# Fitting a helical minibinder to ArsD

The starting design was a 70-residue minibinder that laid its third helix across ArsD, an arsenite efflux transporter metallochaperone from an unclassified Clostridium.

Target sequence: MISVEIFETVTCCSGGLDKELLRVSSAINNLKQEGIAITRHNLSKDPQAFIDNKIINEYIQANGIEDLPITIVNDKIVKLDQYPTLSDFSEWFEITIDASSEESSGEGCSCGCK

Starting binder: NFFLRMLMIEKSREVLREILKQQNFEVSEKDFEYLLRELRQAVIEQGIEDETRLRYGAFEVIFELKRAQN

Modelled complex:
């Protein structure tokens, strides 16, 4: 079984990441409907998950949080400073994911950032 | 636990200094005191009671300052 965990800091709109965040969230929702669960840990909401994961905790203690978002697959860091792509998901889970579309219902980003 | 939070507040200056040195990020005295104030506020607001959580707080305030200086 493939284990995918995404460790991230995004709590509001932060420049050019909004579109990528929407794409990733849509892909994760699509995978969930196919019975594939991908775990996301937000540092602001769940710092304990960062502390409890020895691999991510050791990385952050040495390097800080500037390389978030970080993706861990089967206890190995495979993405730094970027979210996974649809191709990554296809490769990890050995499935075909269409870029079919999405619900970009949140096409206008409206997070509660100041 | 009040005593643990006070201990974290006492440790915050040295922890912040250590992490800034580790990252080779030099800041003015004014910016250092700003970061220290922000970190101590996080200790109080989030109930930070151990050094690991204190270090994560330090990483966050440093990151936010770097972003603001773009």
């Amino acid at each position: 079984m493939i284990s995918v965990e995404i460790f991230e800091t995004v709590t509001c709109c932060s420049g050019g990441l909004d579109k990528e965040l929407l794409r990733v969230s849509s892909a994760i929702n699509n995978l969930k409907q196919e019975g594939i669960a991908i775990t996301r840990h937000n540092l602001s909401k769940d710092p304990q998950a960062f502390i409890d994961n020895k691999i991510i905790n050791e990385y952050i203690q040495a390097n800080g949080i500037e390389d978030l978002p970080i993706t861990i697959v089967n206890d190995k860091i495979v993405k730094l400073d970027q979210y996974p792509t649809l191709s990554d998901f296809s490769e990890w889970f050995e499935i075909t994911i269409d870029a079919s579309s999405e619900e970009s219902s949140g096409e206008g980003c409206s997070c509660g950032c100041k | 636990n009040f005593f643990l939070r006070m201990l974290m507040i006492e440790k915050s200056r040295e922890v912040l200094r250590e992490i800034l040195k580790q990252q080779n990020f030099e800041v003015s005295e004014k910016d250092f005191e700003y970061l220290l104030r922000e970190l101590r506020q996080a200790v109080i607001e989030q109930g930070i009671e151990d050094e690991t959580r204190l270090r994560y707080g330090a990483f966050e305030v440093i990151f936010e300052l770097k972003r603001a200086q773009n």

All structures and binding effects here came from a computer model's assessment of the interface, with nothing measured experimentally.

Along helix 3, binder residues Thr52, Arg53, Tyr56, Phe59, Glu60 and Phe63 covered a hydrophobic strip formed by the target's Leu43, Pro47, Phe50, Ile51, Ile60 and Ile65. The binder's Gln22 and Arg55 hydrogen-bonded to target Gln61, and its Lys66 paired with target Glu66. Each candidate was built on the best design so far, called the baseline, and compared with it. Mutations always refer to the binder.

## The aromatic face of helix 3 and its surroundings

The first candidate was Q23M/Y56F/K66R. Binder Gln23 had grazed target Gly64, Lys66 had made the salt bridge, and Tyr56 had nestled among the target's Leu43, Phe50, Ile51 and Ile60 while hydrogen-bonding to its Asn57. The modelled interaction got weaker, and no reliable pose emerged. Losing the tyrosine hydroxyl may have mattered, but the three effects could not be separated.

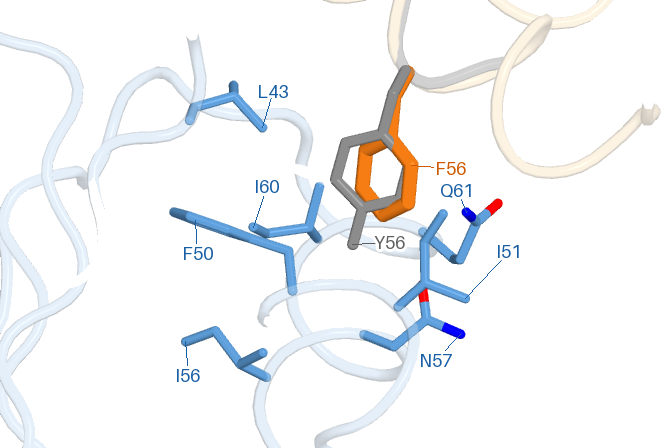
Y56F overlaid on the earlier pose, with the old side chain gray, the new one orange, and target residues including Phe50, Asn57 and Ile60 blue. The close-ups each come from a single predicted structure, whose polar contacts are dashed; some don't hold up in repeat predictions, and the text doesn't count them.

R53F put an aromatic ring in place of an arginine that rested on target Pro47 and Ile51. This was predicted to be harmful. The binder could not be placed with confidence, so the cause remained unclear.

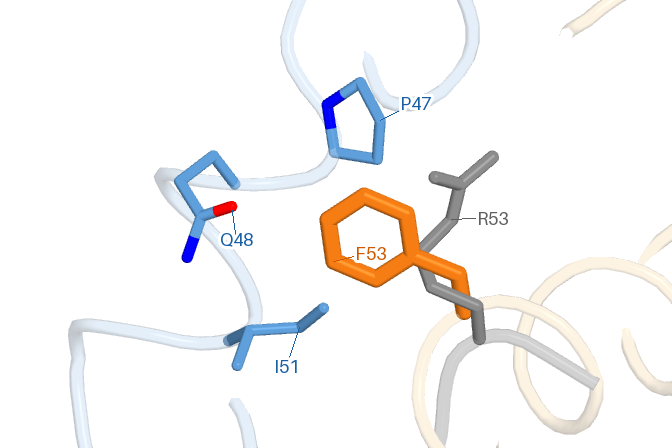
R53F beside target Pro47, Gln48 and Ile51.

F63H exchanged the ring lying against target Ile65 and Glu66 for a smaller, more polar one. The modelled interaction got much stronger, and this became the baseline. His63 still leaned on target Ile65, and probably suited the border between a hydrophobic residue and a charged one better than phenylalanine had.

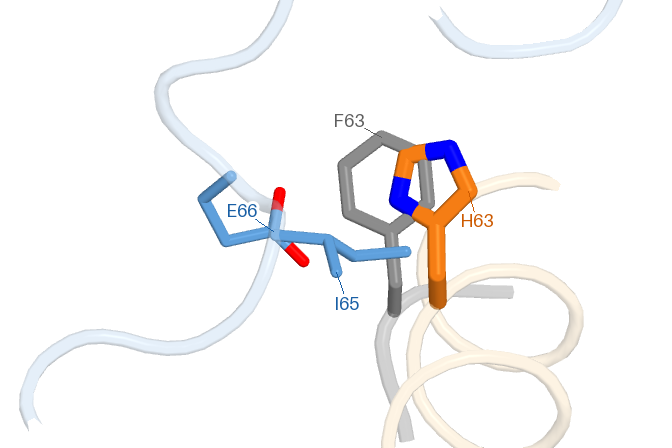
F63H next to target Ile65 and Glu66.

F59Y added a hydroxyl to the ring touching target Ile60, Gln61, Gly64 and Ile65. It was predicted to be strongly deleterious and gave no trustworthy pose. The hydroxyl may have been hard to accommodate with the rest of the interface as it then stood.

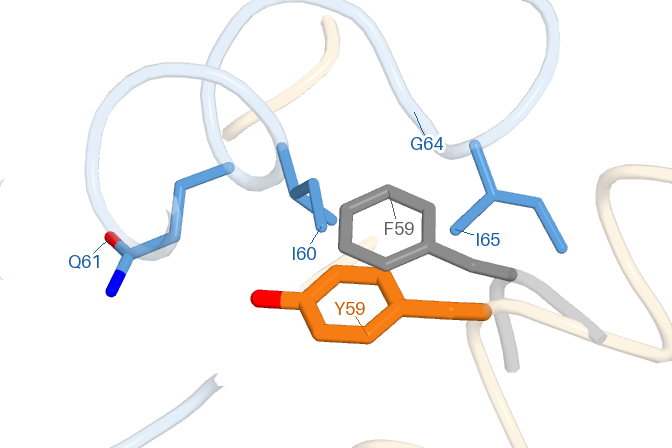
F59Y among target Ile60, Gln61, Gly64 and Ile65.

Over on helix 2, E29D shortened an acidic side chain that had no lasting contact with ArsD. The prediction was neutral, and the baseline was kept. Aspartate did not engage the target either, which likely explained the indifference.

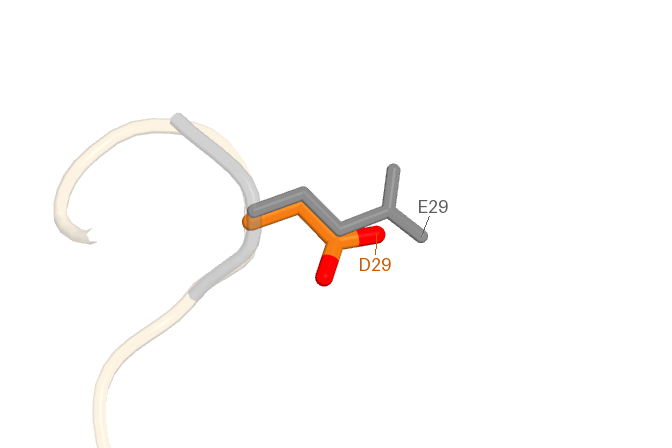
E29D, with no target residue near enough to draw.

## Around the target's Leu43 and Ile51

R55N/Y56M/E60A replaced the arginine bonded to target Gln61, the tyrosine in the hydrophobic strip, and the glutamate resting on target Leu43. The modelled interaction became far weaker, with no dependable pose. Giving up a ring and hydrogen-bonding groups together plausibly removed too much, though no single mutation could be blamed.

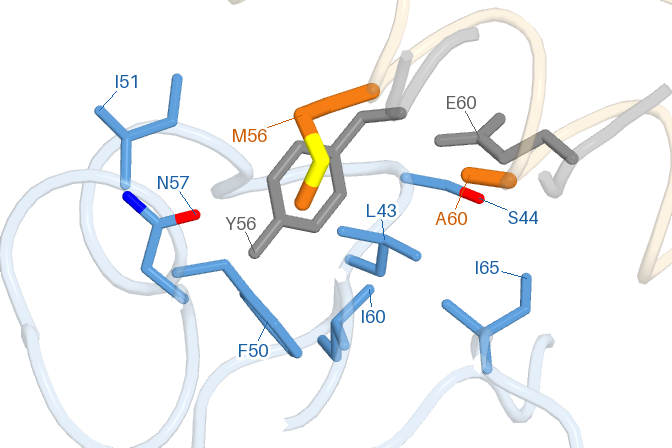
Y56M and E60A near target Leu43, Phe50, Ile51 and Asn57.

Next, E60A alone trimmed the side chain lying on target Leu43. It was expected to hurt. Alanine only brushed that leucine, suggesting that glutamate's carbon chain had supplied useful packing despite its charged tip.

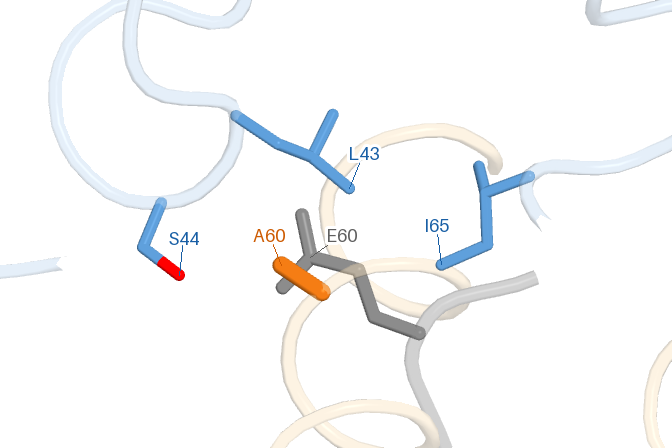
E60A with target Leu43, Ser44 and Ile65.

T52M lengthened a small residue that touched target Ile51. Predicted to be beneficial, it joined F63H in the baseline. Met52 kept the same partner, and its flexible, nonpolar chain may have fitted the isoleucine more closely.

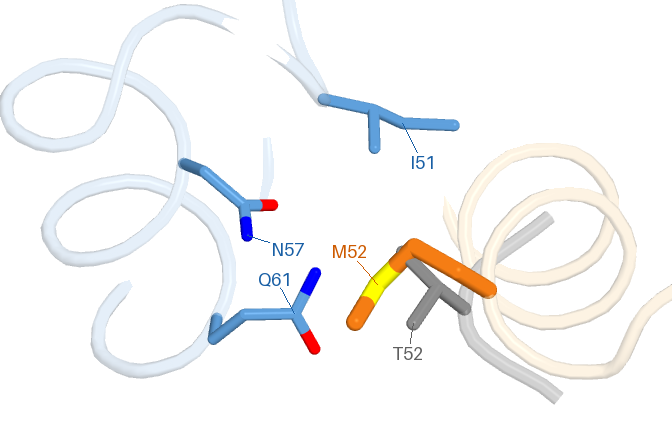
T52M near target Ile51, Asn57 and Gln61.

E60H offered target Leu43 a histidine ring in place of the glutamate that had lain against it. The modelled interaction weakened. His60 only skimmed target Leu43 and Ser44, so in this setting it apparently failed to replace the lost packing.

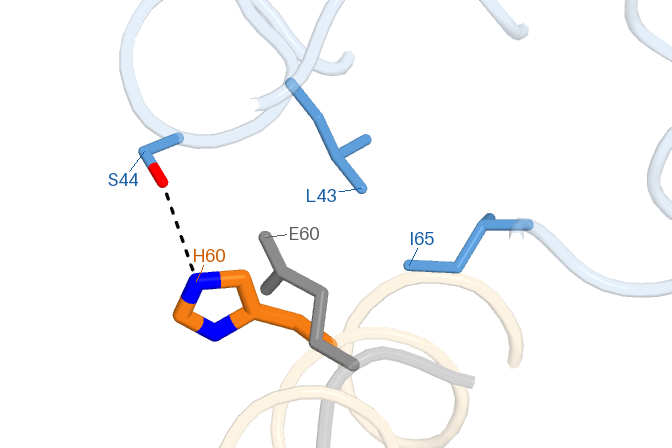
E60H facing target Leu43, Ser44 and Ile65.

## The supporting helices and the target's loops

On helix 1, Q23A cut back a glutamine that lightly touched target Asn63 and Gly64. The mutation was predicted to be very harmful. Ala23 made no persistent contact, and binder His63 lost a hydrogen bond to target Glu66 that was present in the baseline by then. That distant effect suggested a shift in how the binder sat.

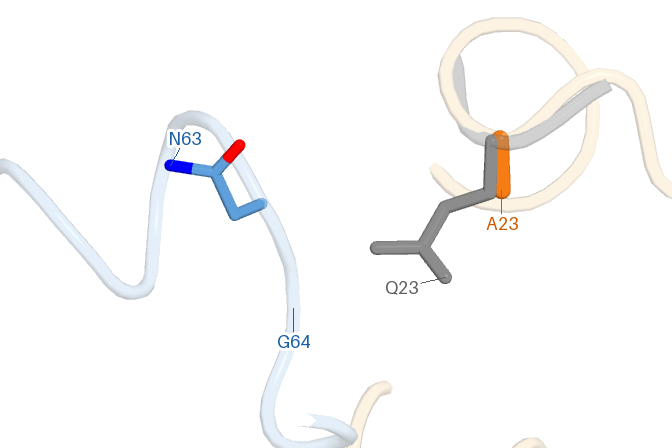
Q23A beside target Asn63 and Gly64.

A42S added a hydroxyl at a helix 2 position with no stable target contact. It was predicted to be deleterious. Serine also stayed clear of ArsD, so the contacts offered no explanation, though its lower preference for helices might have contributed.

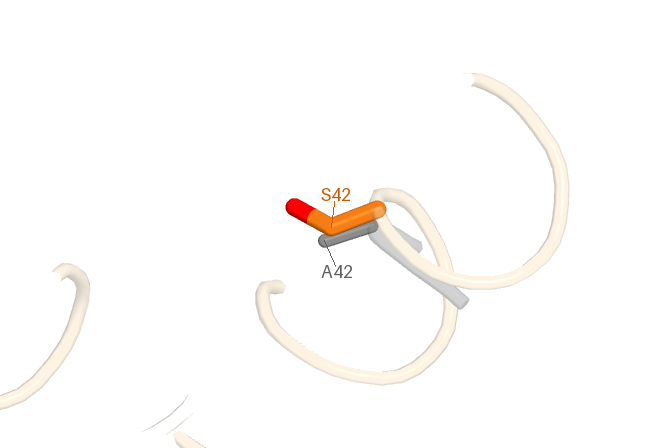
A42S, with no target residue within drawing range.

Q23A/F59Y/E60H combined earlier mutations at the glutamine near target Asn63 and Gly64, the phenylalanine over target Ile60 and Ile65, and the glutamate on target Leu43. Although each had been predicted to hurt alone, together they made the modelled interaction stronger, and all three were carried forward.

Binder Tyr59 now hydrogen-bonded to the backbone of target Ile60 while pressing against that residue and Ile65. Binder His60 settled on target Ser44, Met52 reached target Gln61, and His63 gained target Thr9 while losing its bond to target Glu66. Perhaps a small repositioning let the new hydroxyl find a partner. F59Y had been tried alone only before T52M, so the methionine could also have played a part.

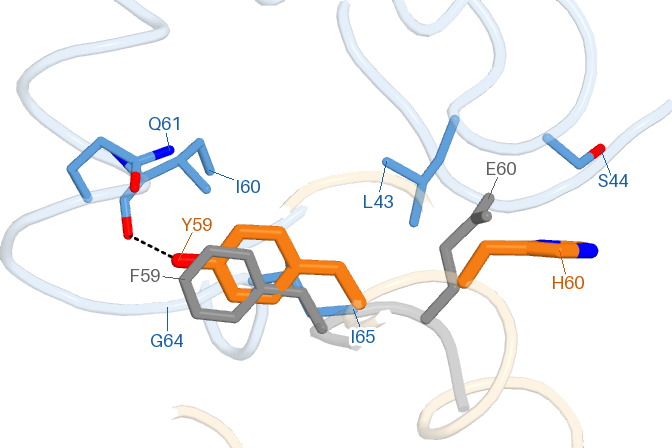
F59Y and E60H with target Leu43, Ser44, Ile60 and Ile65.

## Along helix 3, from the target's Ile51 to its Glu66

R53H replaced an arginine that by now leaned only on target Ile51. The swap was predicted to be harmless, but brought no clear gain and was not kept. His53 retained that packing and added a hydrogen bond to target Gln48. Competition from water may have left the bond worth little.

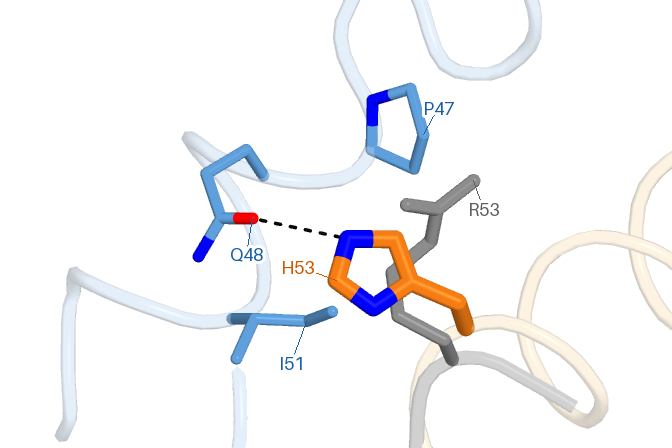
R53H alongside target Pro47, Gln48 and Ile51.

Y56L removed the ring that contacted target Leu43, Pro47, Phe50, Ile51 and Ile60, along with its hydrogen bond to target Asn57. This was expected to hurt badly, and the model found no convincing pose. Leucine, though hydrophobic, probably lacked the necessary reach and polar tip.

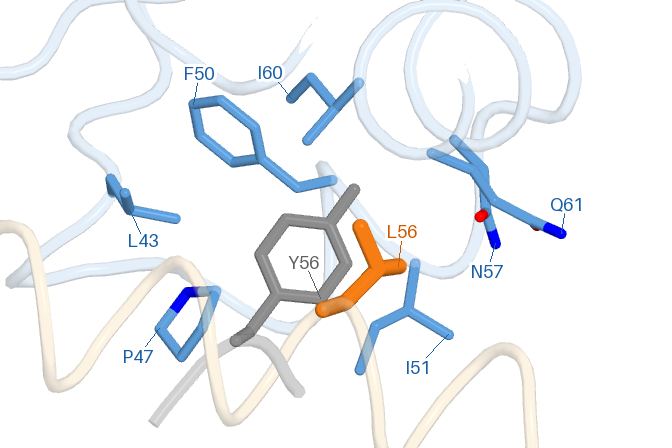
Y56L surrounded by target residues including Phe50, Ile51, Asn57 and Ile60.

Y56W put a larger ring into the same hydrophobic patch beside target Asn57. The modelled interaction got much weaker, again without a reliable pose. With both smaller and larger replacements disfavored, the site seemed to call for tyrosine's particular shape and hydroxyl placement.

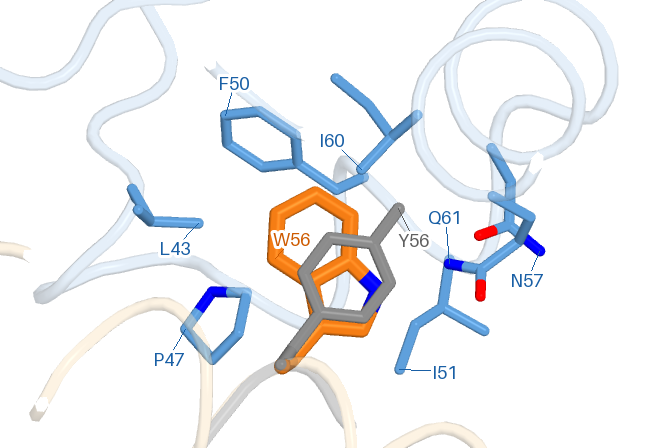
Y56W overlaid on the earlier pose, among target Leu43, Phe50, Asn57 and Ile60.

K66L replaced the lysine that formed the salt bridge with target Glu66. It was predicted to be highly deleterious. The resulting pose was uncertain, but losing the charge pair was a likely cause.

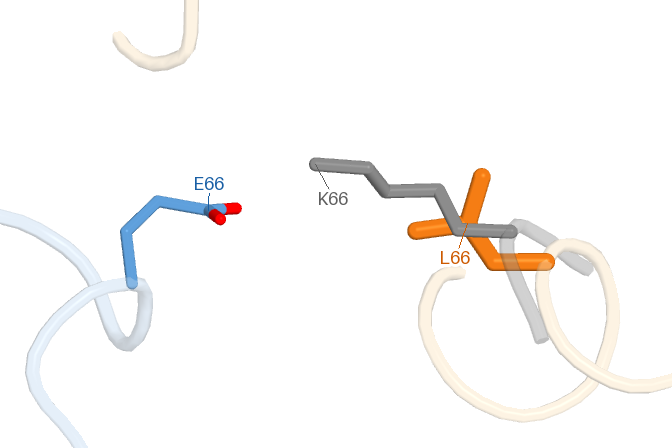
K66L overlaid on the earlier pose, opposite target Glu66.

## The whole interface

The best design carried Q23A/T52M/F59Y/E60H/F63H. Its interface was confidently predicted, and its modelled interaction was much stronger than that of the starting design.

Best binder: NFFLRMLMIEKSREVLREILKQANFEVSEKDFEYLLRELRQAVIEQGIEDEMRLRYGAYHVIHELKRAQN

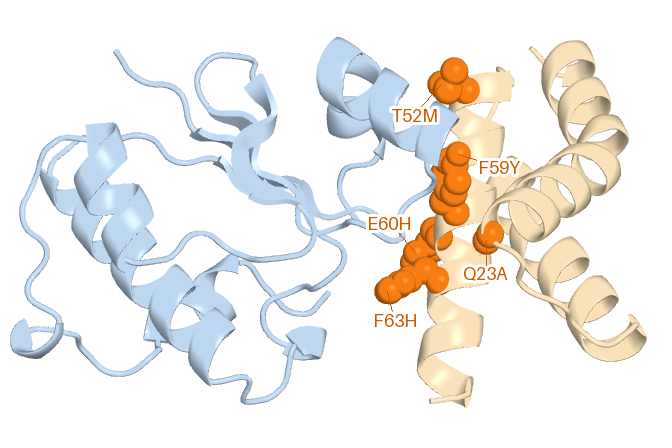
The final complex, with the target pale blue, the binder pale orange, and side chains that differ from the start as orange spheres.

The predictions favored a helix that covered ArsD's hydrophobic strip and met the polar groups around it. At the center, they preferred binder Tyr56, which combined broad packing with a hydrogen bond to target Asn57. On either side, they favored a flexible hydrophobic residue at binder position 52, a small polar ring at 63, and a positively charged lysine at 66. Binder Gln22 and Arg55 held target Gln61 in both the starting and best designs, though neither was tested alone, and position 53 accepted arginine or histidine.

Binder Tyr59, His60 and Ala23 were favored only as a set. The predictions argued against introducing them singly, and against replacing Tyr56, shrinking position 60 to alanine, or placing serine at 42, phenylalanine at 53 or leucine at 66.